Antibody Fv design against a gamma-glutamylcyclotransferase family protein

The target is a gamma-glutamylcyclotransferase family protein from Pareuzebyella sediminis.

Target sequence: MVYLFSYGSLQEATIQLKLFDRELRGWPDVVSGFVLSKEKAYGAYPILNETKNPAHRISGTVFELSEQELIQADVYEGEAYKRKLIELESGKRAWLYIAN

Starting Fv, with its heavy chain (HC) and light chain (LC) each numbered sequentially: VH: DVQLQESGPSLVKPSQTLSLTCSVTGDSVGRGKWSWIRKFPGNRLEYMGFVMVNDWTGYNPSLKSRISITRDTSKNQYYLDLNSVTTEDTATYYCANLARGYWGQGTLVTVSA VL: DIVLTQSPATLSVTPGNSVSLSCRASQSVSDELHWYQQKSHESPRLLIKYASELLSGIPSRFSGSGSGTDFTLSINSVETEDFGMYFCQQGKGFQYTFGGGTKLEIK

Modelled complex:
């Protein structure tokens, strides 16, 4: 099992059911050192740029999921995103989708 | 340097509410995860709960609805309230940020008639 | 709840010898197992996070291993300042628990 921090549509139960056939267990959390990009992925979806400035904080939800489910999330996010392993404010190590 | 300091009563009567304050210097309680942990006689540690962003909380189920953890970012403090205490709540209480490795020095609270 | 069982409860050792402390979880915690030291009249000190990652400033004679349910803290060539209590703590999800502790004492 691994953790994924979501700030976008993967937080939605309807998306999770469609992708994983279940709702994921999640908790509120915060990632630091990122800002929302001016540019949207695929013209519509939020995307993060790394700034490494700890004052830049993004609220979201951290989810527990399987390695296989993480692969399904990769397919869903597509080529506009890449994954980075980061430490959240809670101390959890989680995957984060950022601009590719 | 980050410092955490517990303060509050050292003696509380059964059925009362135990109220403790953690004062933080060198970092902001407005970010991160801020916890309370207690150590019973006999050296058993118990995680009690936390407060973090948007005042989200998580509590140890064994404490049920007796526990409340809150924060005041303007004073840079966070708080523990434990209702309806019994002698079994006698412990040393620590405030902590476990992710950052910050711990207070601990404060002994005795619950006695 | 995830129960952490530490063994032995007390471990007596002559300085210079090596020891291993066990922590077993009632269900898998992956690598989310952390080790603390607490000496008399002090607050707990984090030694190792994520099973094997030694914190900066902790002597290299400390090491951790394991994953899933079985974890070990090892101390090579125990020194007199190492005596005290050792606790494991699981961090799976947000509902944390501590083990019962192992007391490391001079033989």

All structures and outcomes described here are computed predictions, not laboratory measurements.

1. HC R31, in CDR-H1, only grazes target P54, R57 and E89. What follows from mutating R to Y at position 31? The candidate ranks lower than the starting design, which remains the current lead. The tyrosine rests against target V30 and R57, HC D27 gains a salt bridge to R57, and HC V53 meets target P28 and D29. However, HC G32 loses its backbone hydrogen bond to target E89, and LC E32 stops packing against target Y3. These losses may outweigh the gains.

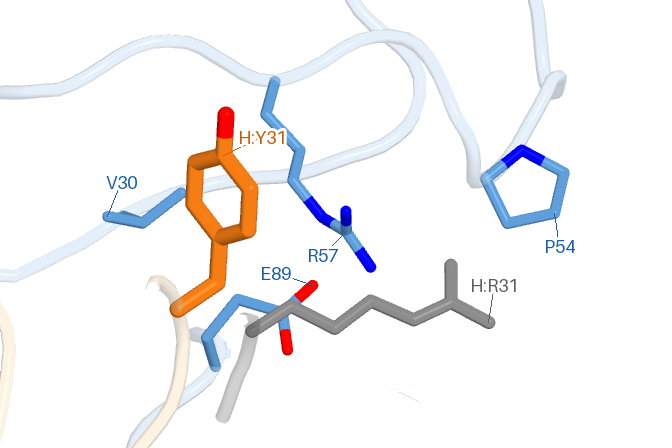
HC R to Y at position 31, with the old side chain in gray, the new one in orange and target V30, P54, R57 and E89 in blue. Here and below, any dashes link polar atoms that lie close in one sampled model; the discussion ignores those that don't recur across predictions.

2. LC G91, in CDR-L3, hydrogen-bonds through its backbone to target K92. How does G to L at position 91 fare? Computed binding goes down, and the glycine stays. The backbone bond survives and leucine adds no contact, so the contacts do not explain the drop. The loop may have trouble accommodating a large hydrophobic side chain.

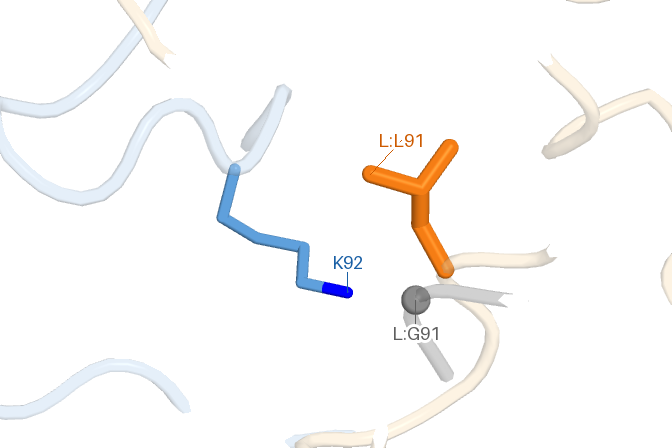
LC G to L at position 91, beside target K92.

3. HC A99, in CDR-H3, lies just within reach of target E89, S90 and G91. What does A to L at position 99 do? This candidate underperforms in silico and is set aside. Leucine does make contact with target G91, and nothing is visibly lost, which leaves the cause unclear. Its bulk may be awkward so close to the target's backbone.

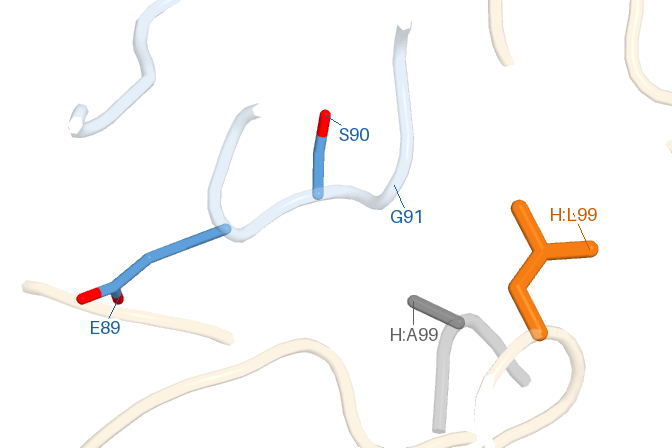
HC A to L at position 99, with target E89, S90 and G91.

4. The backbone of LC G93, in CDR-L3, forms hydrogen bonds with target Y3 and K92. What is the effect of G to Y at position 93? The modelled interface deteriorates, so the current lead stands. The tyrosine finds no lasting partner, and packing is lost between LC E32 and target Y3 and between LC F94 and target W27. In exchange, HC W56 reaches W27 and the backbone of LC K92 bonds to target K92. Glycine probably permits a close approach or a backbone shape that tyrosine cannot match.

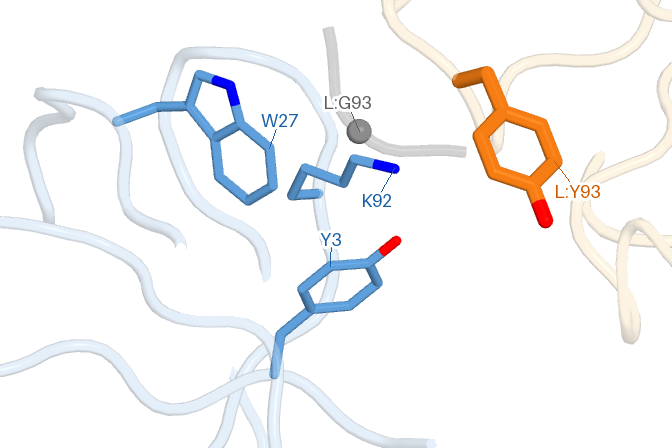
LC G to Y at position 93, near target Y3, W27 and K92.

5. LC F94, also in CDR-L3, nestles among target W27, V62, S90 and K92. Where does F to K at position 94 leave the design? It ranks lower, and the phenylalanine is retained. Lysine merely brushes target R25, while neighboring LC G93 loses its backbone hydrogen bonds to target Y3 and K92. The ring likely fills a largely nonpolar patch and steadies the loop, a job that suits a flexible, charged side chain poorly.

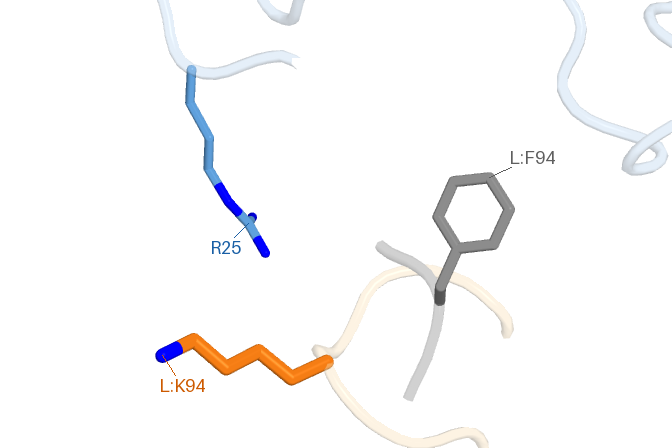
LC F to K at position 94, with target R25 and the old binder superimposed on the new pose.

6. HC G30, in CDR-H1, has only faint contact with target R57. What comes of G to D at position 30? Computed binding is about level, and the mutation is not carried forward. Aspartate forms a salt bridge and a backbone hydrogen bond with target R57. HC R31 also bonds to the backbone of target P54 and lies against R57, bringing positive charges together. That repulsion, along with the cost of stripping water from charged groups, may cancel the benefit.

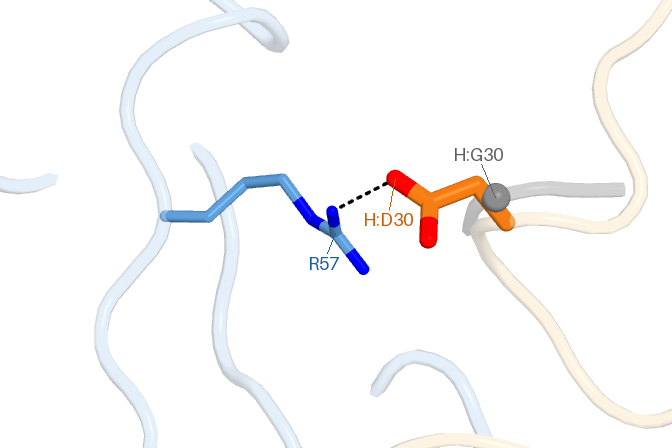
HC G to D at position 30, beside target R57.

7. LC Y50, in CDR-L2, hydrogen-bonds to the backbone of target G91 and lies against target R93. How does the design respond to Y to L at position 50? Computed binding goes down sharply, and the current lead is unchanged. Leucine still touches R93 but cannot supply the hydrogen bond. HC M52 also parts from target D29, although HC R31 gains contacts with target P54 and R57. Nonpolar contact alone seems a poor substitute for tyrosine's ring and hydroxyl.

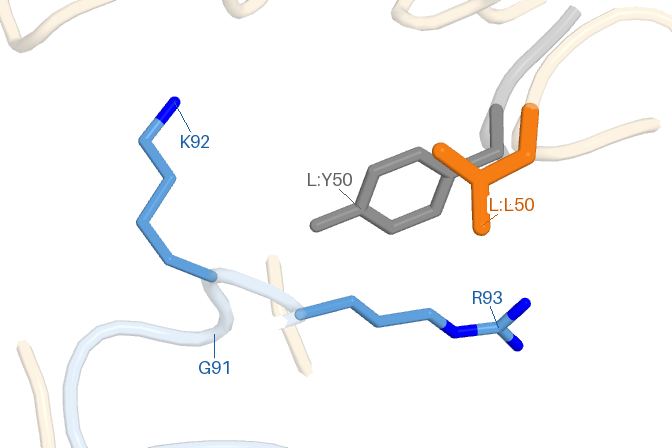
LC Y to L at position 50, with target G91, K92 and R93.

8. What about Y to S at position 50, which replaces the same LC tyrosine, in contact with target G91 and R93, with a small polar residue? The candidate underperforms in silico and is dropped. Serine hardly reaches R93, and its hydroxyl is presumably too far from G91 to bond. Elsewhere, the backbone of HC G30 bonds to target R57 and HC W56 meets target W27. The contacts do not settle why serine costs less than leucine.

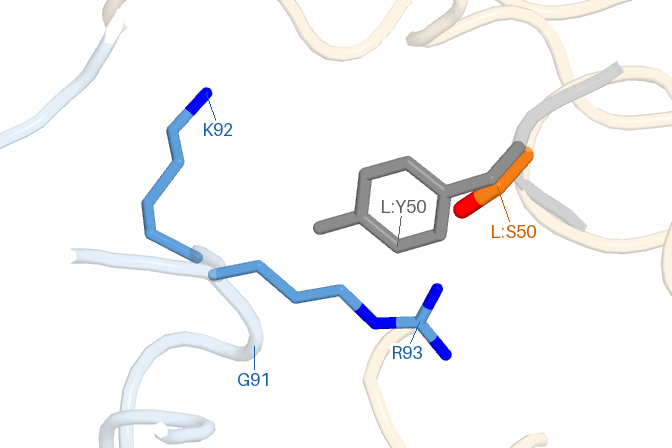
LC Y to S at position 50, with target G91, K92 and R93.

9. Y to D at position 50 puts a negative charge where LC Y50 meets target G91 and the positively charged R93. How does this candidate compare? It ranks far lower, so tyrosine stays. No reliable pose emerges, and new contacts cannot be assigned. Taken with leucine and serine, the result suggests that this site favors an aromatic ring that both covers R93 and carries a hydroxyl to the target's backbone.

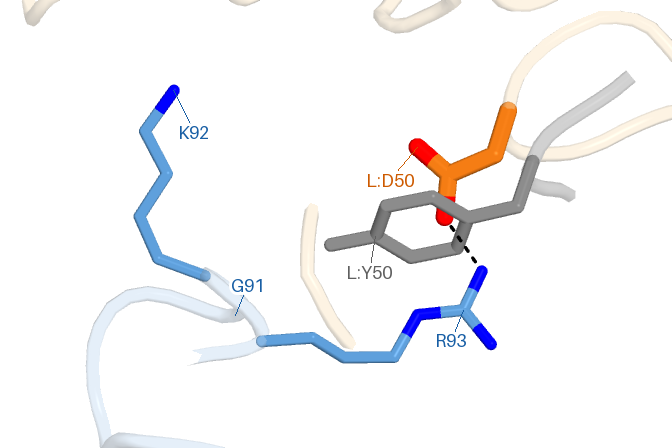
LC Y to D at position 50, with target G91, K92 and R93.

10. HC W56, in CDR-H2, sits against target P28. What happens with W to Y at position 56? The modelled interface improves, and this candidate becomes the current lead. Tyrosine keeps the contact with P28 and adds target W27. Farther off, HC R31 bonds to the backbone of target P54 and leans on target R57 despite their like charges. The smaller ring may fit the W27 and P28 surface more comfortably. Reaching W27 is unlikely to be the whole story, since tryptophan does so in some lower-ranked candidates.

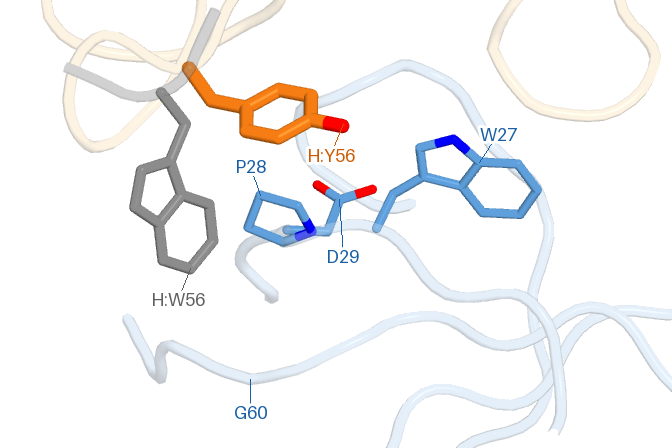
HC W to Y at position 56, among target W27, P28, D29 and G60.

11. LC E32, in CDR-L1, forms a salt bridge with target K92 and both hydrogen-bonds to and rests on target Y3. What does shortening it, E to D at position 32, bring? The candidate ranks about even with the current lead, which keeps its glutamate. Aspartate holds the salt bridge but gives up Y3, while LC S30 gains a hydrogen bond to the backbone of target M1. The charge appears to matter more than the exact length.

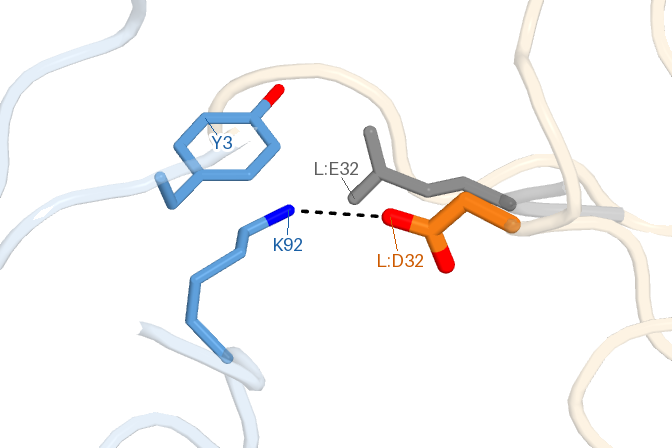
LC E to D at position 32, beside target Y3 and K92.

12. E to I at position 32 makes that same LC partner of target Y3 and K92 nonpolar. What is the result? The modelled interface deteriorates severely, and the mutation is discarded. The Fv cannot be placed on the target with confidence. Because aspartate is tolerated, losing the negative charge opposite K92 is a plausible cause, though isoleucine's branched shape may contribute.

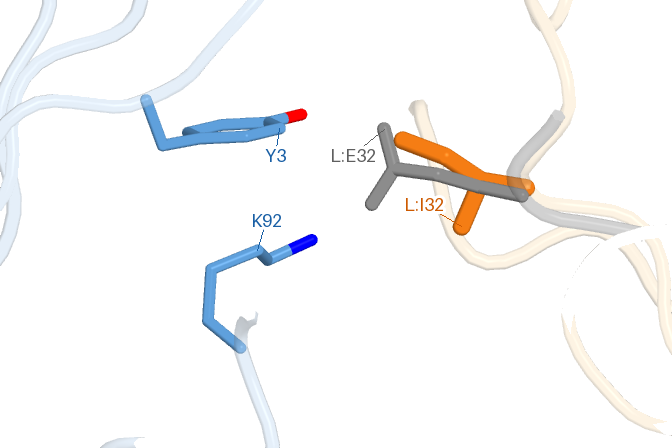
LC E to I at position 32, with target Y3 and K92 and the candidate superimposed on the earlier design's pose.

13. HC M52, in CDR-H2, lies against target D29. How does M to H at position 52 turn out? It performs much the same in silico, and methionine remains. Histidine touches target S90 as well as D29, and HC V53 also reaches D29. The position seems to accept either side chain, with no evident gain from the extra contacts.

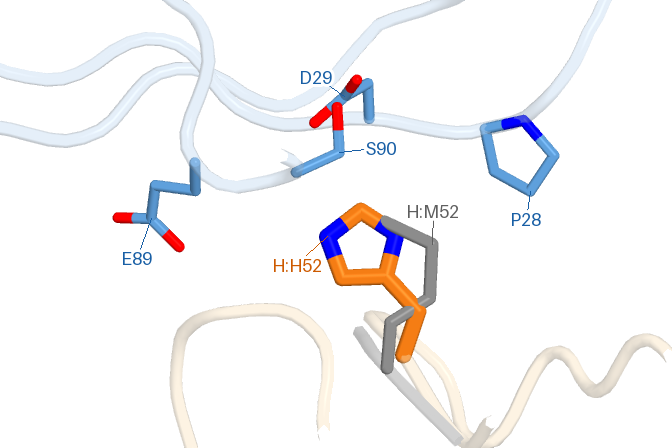
HC M to H at position 52, among target P28, D29, E89 and S90.

14. LC G91 contacts target K92 through a backbone hydrogen bond. Where does G to T at position 91 rank? It roughly ties with the current lead and is not adopted. Threonine makes the same bond, as leucine does. A modest polar side chain may fit where a larger hydrophobic one is a burden, although the leucine candidate was built on an earlier lead.

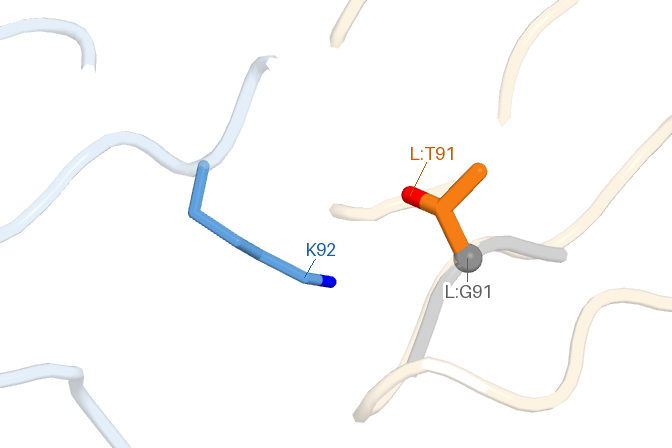
LC G to T at position 91, beside target K92.

15. HC K33, in CDR-H1, rests on target S90. What does K to L at position 33 change? Computed binding goes up, making this candidate the current lead. Leucine keeps the contact with S90 and HC V53 gains one with target D29, while LC G93 loses its backbone bond to target K92. The contacts alone do not account for the gain. Lysine has no salt bridge to the target here, so leucine may offer similar packing without the cost of partly burying a charge.

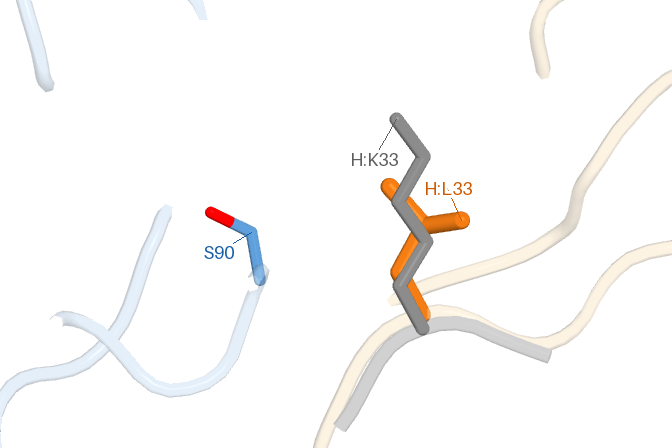
HC K to L at position 33, beside target S90.

The best design overall carries two HC mutations, W to Y at position 56 and K to L at position 33. It ranks far higher than the starting design, and its interface is predicted with confidence.

Final sequence: VH: DVQLQESGPSLVKPSQTLSLTCSVTGDSVGRGLWSWIRKFPGNRLEYMGFVMVNDYTGYNPSLKSRISITRDTSKNQYYLDLNSVTTEDTATYYCANLARGYWGQGTLVTVSA VL: DIVLTQSPATLSVTPGNSVSLSCRASQSVSDELHWYQQKSHESPRLLIKYASELLSGIPSRFSGSGSGTDFTLSINSVETEDFGMYFCQQGKGFQYTFGGGTKLEIK

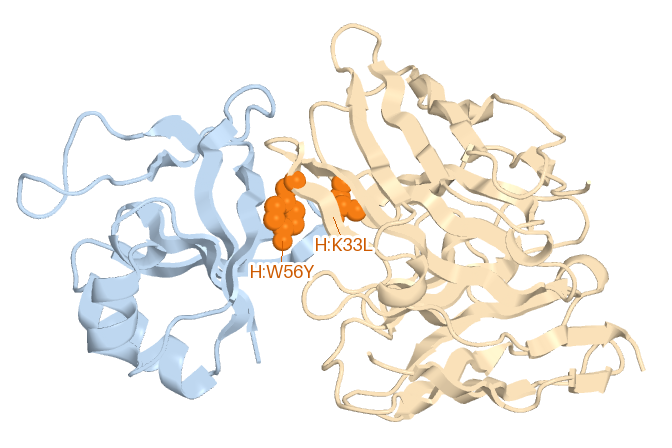
The final complex, with the target in pale blue, the binder in pale orange and the side chains that differ from the start as orange spheres.

Against this target, the predictions favor an LC that holds the strand from target G91 to R93 and the residues around it. That means tyrosine at LC 50 for target G91 and R93, an acidic residue at LC 32 for target K92, and phenylalanine at LC 94 against target W27, V62, S90 and K92. Glycine is preferred at LC 93, and glycine or threonine at LC 91, where the backbone does the bonding. LC E53 and LC K92 add salt bridges to target R93 and E64 respectively, though neither position is tested by mutation.

On the HC, the predictions favor uncharged packing from leucine at 33 against target S90 and tyrosine at 56 against target W27 and P28, with methionine or histidine at 52. Arginine is preferred to tyrosine at HC 31, and in the final model it engages target S32, P54, R57 and E89. The predictions argue against replacing the aromatic rings at LC 50 and 94, making LC 32 nonpolar, or adding large side chains at LC 91, LC 93 and HC 99. An extra contact, even a salt bridge, does not by itself raise computed binding.